# Designing an antibody Fv against a RusA-family endodeoxyribonuclease

This site on a RusA-family endodeoxyribonuclease offers little hydrophobic surface to bury. A helix with basic and polar side chains runs into a short loop, and a binder must replace the water around them with well-placed groups of its own. All structures and binding outcomes here are computed predictions, not experimental findings.

Target sequence: MSYSLKLELKNNPVPYKRTTQRAKFVCKDYLKYLDFKKLLQIEFRKQNGISPNQAFDSKKQYEFSLKIGFNNKKHGDADNIVKAVLDALFENDKNVLKGKYEIVAFKKAFLDLEISQYDFKEGLSYEQ

Starting Fv: VH: EVQLVESGGGLVQPGGSLRLSCAASGFTISNSIIHWVRQAPGKGLEWVARINVDGGITNYADSVKGRFTISADTSKNTAYLQMNSLRAEDTAVYYCARDRSDKDSDGLGYWGQGTLVTVSS VL: DIQMTQSPSSLSASVGDRVTITCRASQDIEEYLAWYQQKPGKAPKLLIYSASNLQSGVPSRFSGSGSGTDFTLTISSLQPEDFATYYCQQDYNAPYTFGQGTKVEIK

Co-folded model of the target and the binder:
């Protein structure tokens, strides 16, 4: 069982922003992050037919592969882009045990994500 | 003009198989999401299956999961519903439909005329 | 699965009447709700998408409202050609369930 998300973007992917109570009311960077997070969730549902919270079972583990494109030099760090994507799709990112990402273009803004279930080998389970 | 034409319906015995076709014209299905919706005689609409052709991503109603397979052949601009292990309750008119636009998944804007499947001993 | 409940199951009304049909979802579906009209022997026709947006070619007497779990289709002035069965459908999460339908009869 696997899911994908492919987005061609007009502007560079938006990096994860941590909030404080004050920042959520006045910080334009946080509001821009929330808009991007919502876009990811909407497009995931459109492309996969179900919302992320229905797609990803809190009792299962996942791995991902993410390709990132930027269209200009004003972009966030790739690891913060990864965090933004995972925050948008997973309620709890401890369910994501393995992943890779790469920057593959500097002339076109996009994301190309694949997520699949990660099966533990015997003896690697948290609880059993 | 966007058109969807179903074919392949007919009479089949319980446990049998049938493949429905949905021939598309006026658009290229490679960028589209195609659905099957069925309606038993005198009953309401029941969603059956969906394929996002651009990634081959499929979803199924629980009543058909494991028995039905939705697919697409972009070279023929045609979607299919392979129906196996058919039951009497699968008797219905089967419609294929497309989302309102190739960019938005927000309503079934185009429908075929339907093809009747009768499962009877 | 998300259950969709329409009310009423049927109604009779006169030409010119305002008709209201409701649809309730068993969970929050945001605005991912469509309305369809179906006449006997025909395929369904999309009227409203995303809860409130009128599909191209649909008369302006049709309107939709609501979000979350409660949704309404309104026909502001019923016409003879509006004799049909109306269905809501959620398209938030597969399986994309329909309501049971509302049959509108014109006196």

Numbering is sequential along each chain. Binder residues carry VH or VL, and unprefixed residues belong to the target.

At the start, VH R50, VH N52 and VH N59 hydrogen-bond to the helix backbone at K46, Q47 and N48, respectively. CDR-L3 meets R45 and follows the loop from G49 to S51, while VL E30 forms a salt bridge with K38.

## VL D91N

The takeaway for VL D91N is that predicted binding deteriorates. The CDR-L3 aspartate hydrogen-bonds to R45 through its own backbone, and the variant cannot be placed reliably. Losing a negative charge near arginine may matter in this background, but the backbone contact does not explain the result. The starting design stays.

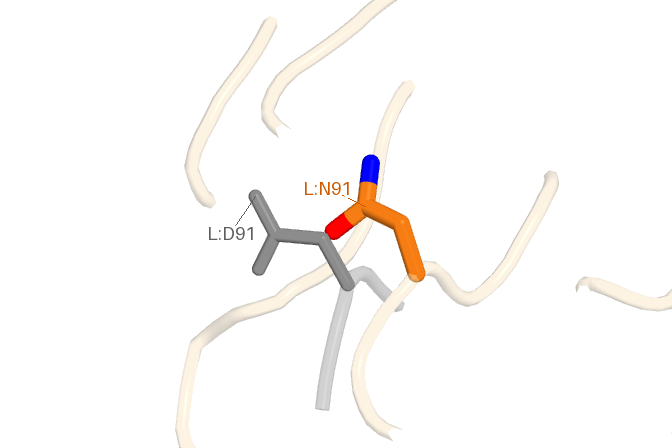
VL D91N, with the old side chain gray and the new one orange; target residues, blue in close-ups, are too distant to appear here. Each close-up shows one of several predicted models, with close polar atoms joined by dashes; some don't hold up in repeat predictions, and the text doesn't count them.

## VH I57Y, VH D102E and VL A94L

Against the target, this variant is predicted to perform far worse than the running best. Beforehand, VH I57 rests against N48, VH D102 grazes K46, and VL A94 bonds backbone to backbone with G49. All three side chains grow, so crowding is plausible, but no dependable complex is available to confirm it.

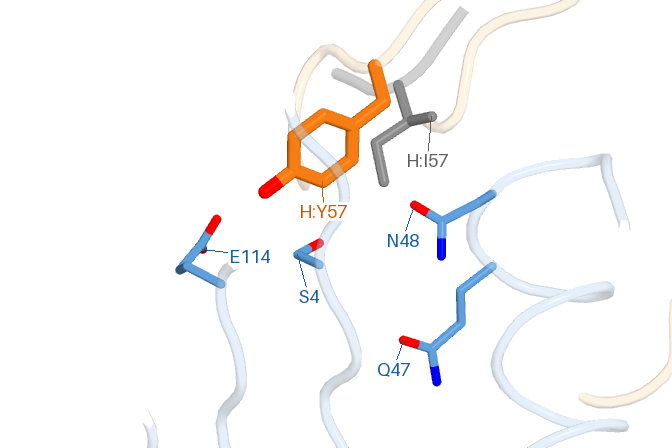
VH I57Y, overlaid on the earlier pose near target S4, Q47, N48 and E114.

## VH G55N, VH D104T and VH S105P

These changes help predicted binding, and the variant becomes the running best. In CDR-H2, VH N55 hydrogen-bonds to the Q47 backbone, where glycine has no lasting contact. In CDR-H3, VH T104 gives up a marginal touch on K46, and VH P105 keeps serine's packing against K46 without its backbone bond to R45. The new amide bond or a stiffer loop could account for the gain, though neither is isolated.

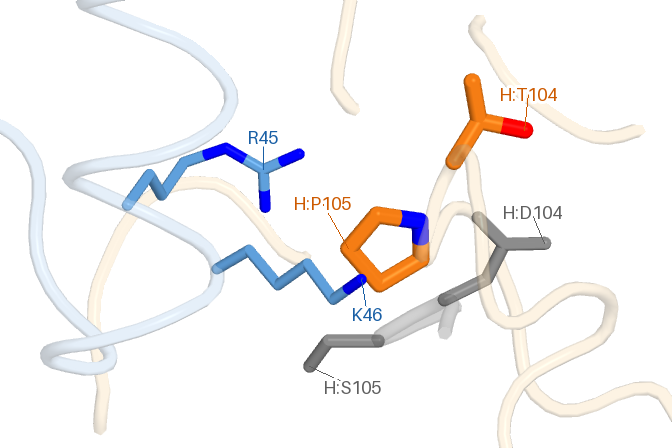
VH S105P and VH D104T beside target R45 and K46.

## VL N93I

VL N93I is strongly unfavorable for predicted binding. This CDR-L3 asparagine lies against I50 and Q54 and hydrogen-bonds to the backbone and side chain of S51. With isoleucine, the Fv has no reliable placement, probably because a hydrocarbon side chain cannot supply those bonds.

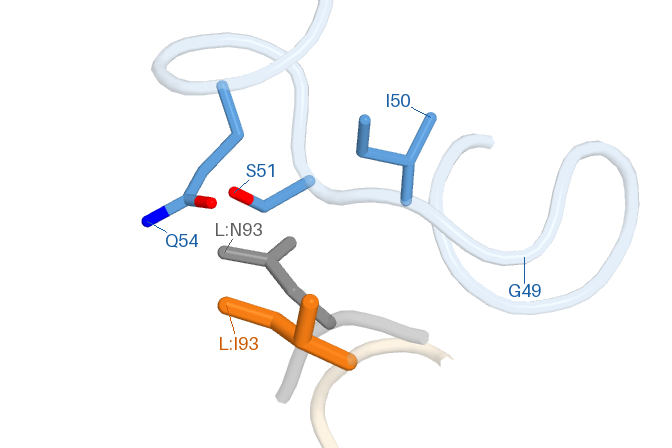
VL N93I with target G49, I50, S51 and Q54.

## VH R50S, VH N59V and VL Y92W

The computed effect on binding, judged against the running best, is a large reduction. VH R50 and VH N59 bond to the backbone of K46 and N48, while VL Y92 leans on S51 and bonds to N53. The variant's binding mode is uncertain. Serine's short reach, valine's lack of polarity or the missing tyrosine hydroxyl could each contribute.

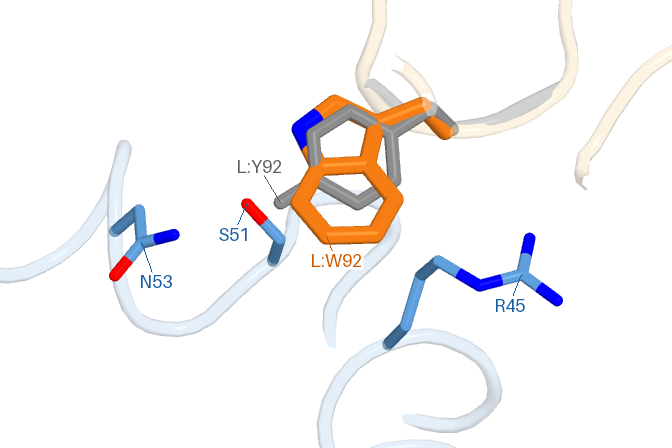
VL Y92W, overlaid on the earlier pose near target R45, S51 and N53.

## VH D54F, VL E31K and VL N93Y

Predicted affinity for this variant is severely compromised. Neither VH D54 nor VL E31 holds a consistent contact beforehand, whereas VL N93 bonds to S51. Replacing that small amide with a bulky ring is the likeliest cause, although the mutations are not separated and the new contacts are unresolved.

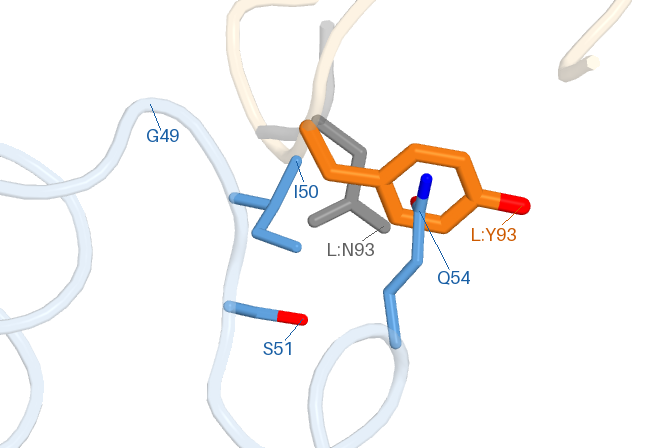
VL N93Y, overlaid on the earlier pose near target G49, I50, S51 and Q54.

## VH I33F, VH P105L and VL N93I

The takeaway here is that modelled binding deteriorates sharply. VH I33 in CDR-H1 and VH P105 both sit against K46 before being enlarged, and no trustworthy complex emerges afterward. VL N93I is already very damaging alone, so this variant says little about either VH mutation.

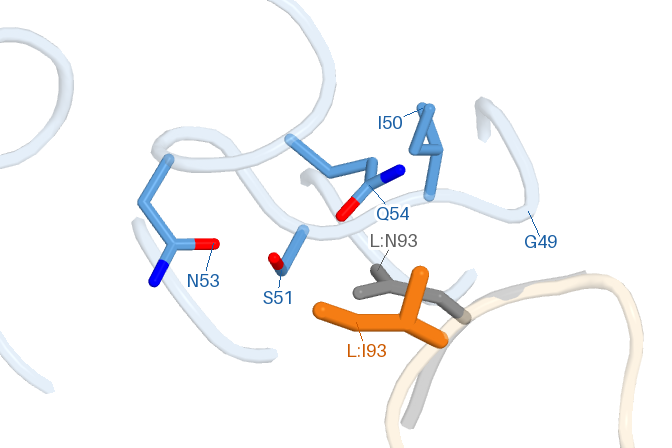
VL N93I with target G49, I50, S51, N53 and Q54.

## VH N52D, VH I57L and VH P105Y

This variant is predicted to perform far worse than the running best. In that design, VH N52 only brushes K46 and Q47, VH I57 contacts N48, and VH P105 contacts K46. The new arrangement is unclear. An acid near backbone carbonyls could be costly, as could reshaped packing on either side.

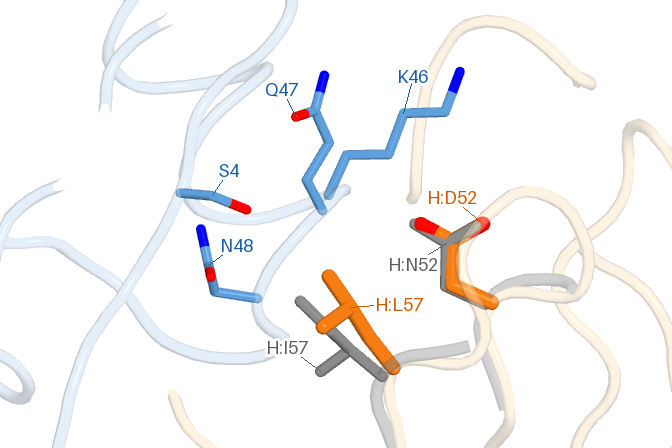
VH I57L and VH N52D, overlaid on the earlier pose near target S4, K46, Q47 and N48.

## VH N52H, VH D106Q and VL Y96W

These changes badly hurt predicted binding. VH N52 makes only glancing contact and VH D106 none that persists, but VL Y96 in CDR-L3 covers G49 and bonds to its backbone. Tryptophan is larger and lacks the hydroxyl, making it the leading suspect in a variant with no settled placement.

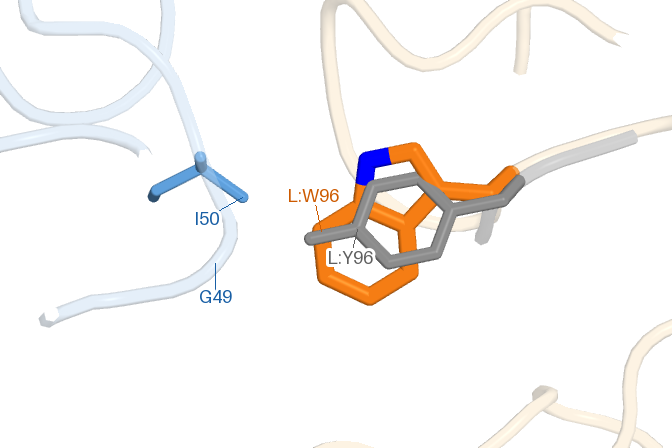
VL Y96W, overlaid on the earlier pose near target G49 and I50.

## VH I33E

VH I33E is highly unfavorable for computed binding. Isoleucine rests against K46, so glutamate might seem to offer a salt bridge, yet no credible complex results. The position may suit nonpolar contact with the lysine better than a charge that must shed water.

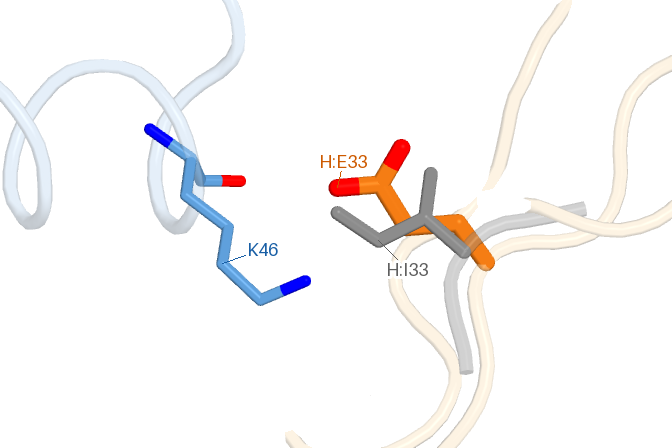
VH I33E beside target K46.

## VH N55S, VL D91H and VL Y96T

The predicted effect, relative to the running best, is a steep reduction in binding. The original residues bond to Q47, R45 and G49, respectively, and their replacements cannot be located with confidence. Serine and threonine may be too short to reach the target backbone, while histidine adds bulk near R45.

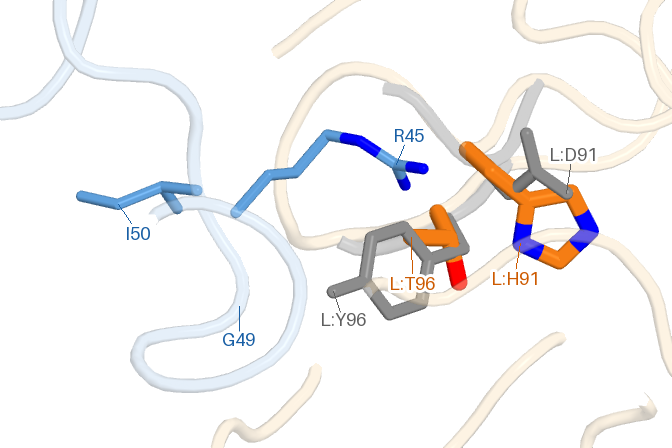
VL Y96T and VL D91H, overlaid on the earlier pose near target R45, G49 and I50.

## VL N93T

Predicted affinity for VL N93T is improved, and the mutation is carried forward. Threonine keeps the bond to the S51 backbone and the contact with Q54, though here it lacks asparagine's I50 contact and bond to the S51 side chain. It is branched like isoleucine but has a hydroxyl, suggesting that a small polar group reaching the backbone is what counts. The contacts do not explain why it beats asparagine.

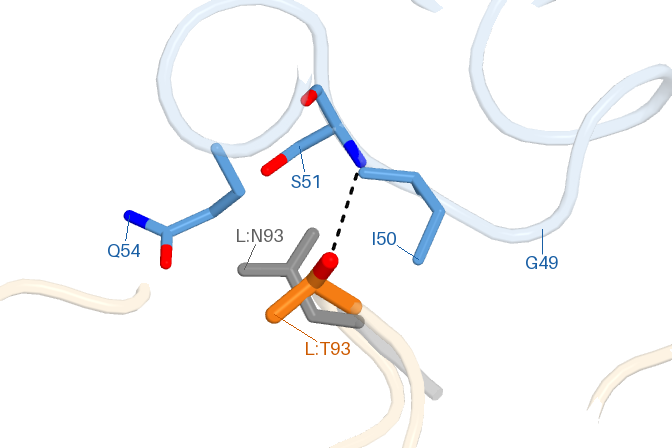
VL N93T with target G49, I50, S51 and Q54.

## VH R50D, VH N52S and VL A94M

The takeaway for this set is that expected binding deteriorates greatly. In the running best, these positions bond to the backbone of K46, Q47 and G49, respectively. The variant has no convincing fit. Aspartate cannot donate hydrogen bonds as arginine does, which is a plausible cause, but the other mutations may share the blame.

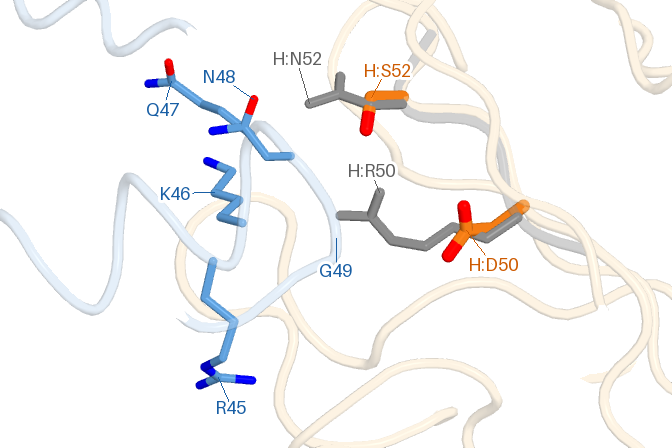
VH R50D and VH N52S, overlaid on the earlier pose along target R45 to G49.

## VH D54G, VL E31K and VL D91N

Against the target, this variant is predicted to outperform the running best, and it takes its place. VH position 54 still has no stable contact, VL K31 loses the salt bridge that glutamate by now makes with K38, and VL N91 retains the backbone bond to R45. Elsewhere, the VL Y92 backbone gains a bond to R45, and VH I33 eases away from K46.

Removing acids near a basic site is not an obvious gain, and a small adjustment of CDR-L3 may be responsible. VL D91N is unfavorable alone in the starting design, so either its effect depends on context or its companions outweigh it.

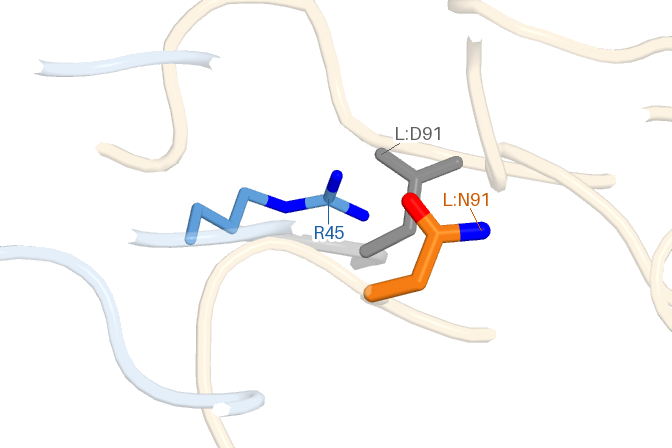
VL D91N beside target R45.

## VH I57A, VL Y92D and VL Y96Q

These changes hurt modelled binding severely. The Fv adopts a different pose, with VH A57 only skimming Q47 and N48 and VL Q96 losing hold of G49. VL D92 keeps the backbone bond to R45 and adds a salt bridge, but gives up tyrosine's contacts with S51, N53 and Q54. The charge pair apparently cannot repay these losses.

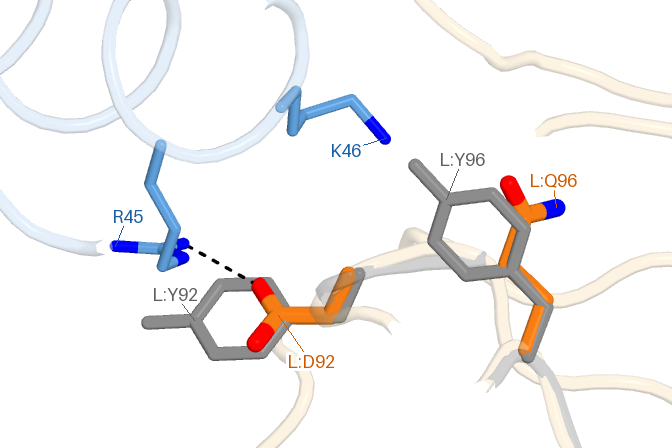
VL Y92D and VL Y96Q near target R45 and K46, with the old binder overlaid on the new pose.

## VH P105R, VL Y32F and VL Y96S

This combination is unfavorable for predicted binding. VL F32 in CDR-L1 preserves the ring contact with R45, but VH R105 loses proline's packing against K46 and the backbone bond to R45 seen in the running best. VL S96 no longer engages G49, and VL Y92 loses its bond to R45. A new salt bridge from VH D106 to R45 and renewed VH I33 contact with K46 seem insufficient compensation.

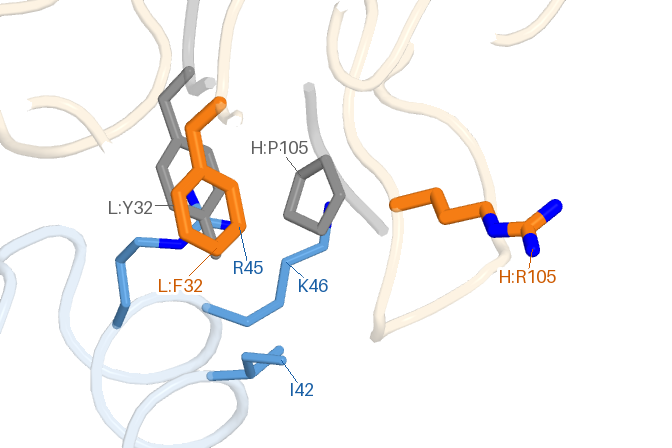
VL Y32F and VH P105R with target I42, R45 and K46.

## VH I33D, VL A94H and VL Y96R

The computed effect, judged against the running best, is a large reduction in binding. VH D33 remains at the fringe of K46. VL H94 keeps its backbone bond to G49, adds a side-chain bond there and touches I50. VL R96 still bonds to G49 but lacks tyrosine's packing, and VL Y92 loses its bond to R45. Those losses, or the cost of burying new charges, may outweigh the additions.

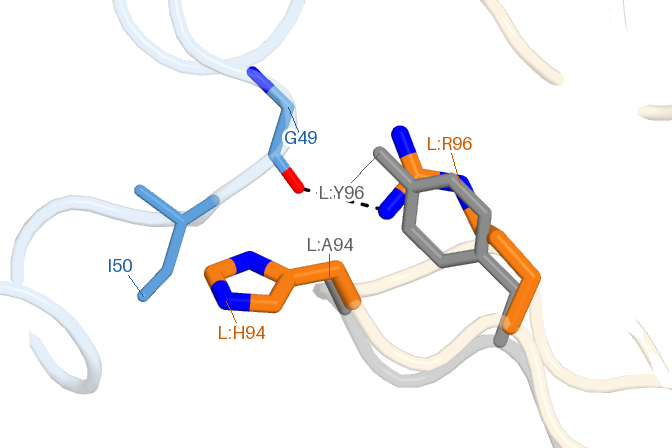
VL A94H and VL Y96R with target G49 and I50.

## VH D54G, G55N, D104T and S105P with VL E31K, D91N and N93T

The best design overall carries these mutations. It is predicted to bind far better than the start, with a confidently modelled interface.

Final Fv: VH: EVQLVESGGGLVQPGGSLRLSCAASGFTISNSIIHWVRQAPGKGLEWVARINVGNGITNYADSVKGRFTISADTSKNTAYLQMNSLRAEDTAVYYCARDRSDKTPDGLGYWGQGTLVTVSS VL: DIQMTQSPSSLSASVGDRVTITCRASQDIEKYLAWYQQKPGKAPKLLIYSASNLQSGVPSRFSGSGSGTDFTLTISSLQPEDFATYYCQQNYTAPYTFGQGTKVEIK

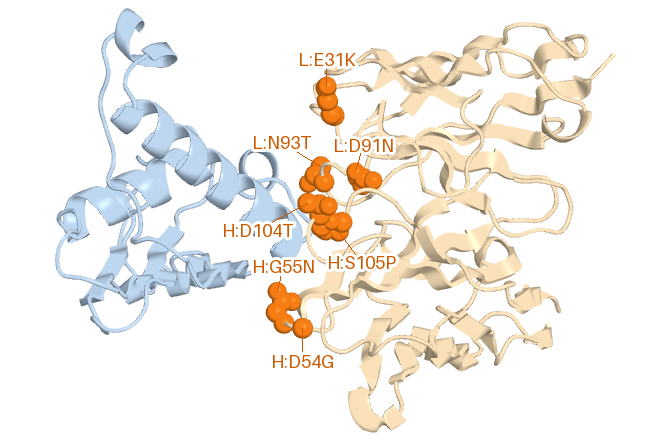
The final complex, with the target pale blue, the binder pale orange and the mutated side chains as orange spheres.

The predictions favor a binder that hydrogen-bonds to the target backbone from K46 to S51. On the helix, that means a long donor at VH R50 and amides at VH N55 and VH N59. On the loop, it means the backbone of a small VL A94, the ring and hydroxyl of VL Y96, and a compact polar residue at VL 93, where threonine is the only improvement isolated on its own.

Packing supports these bonds, with VH I57 against N48, VH P105 against K46, VL Y32 against R45, and VL Y92 across S51, N53 and Q54. R45 is also held by the backbones of VL N91, VL Y92 and VH P105.

The clearest mutations to avoid are VL N93I and VH I33E. Every variant replacing VH R50, VH I57, VL Y92, VL A94 or VL Y96 is also predicted to bind worse, although always alongside other mutations. Despite the site's basic side chains, the predictions favor preserving backbone bonds and close packing over trading them for salt bridges.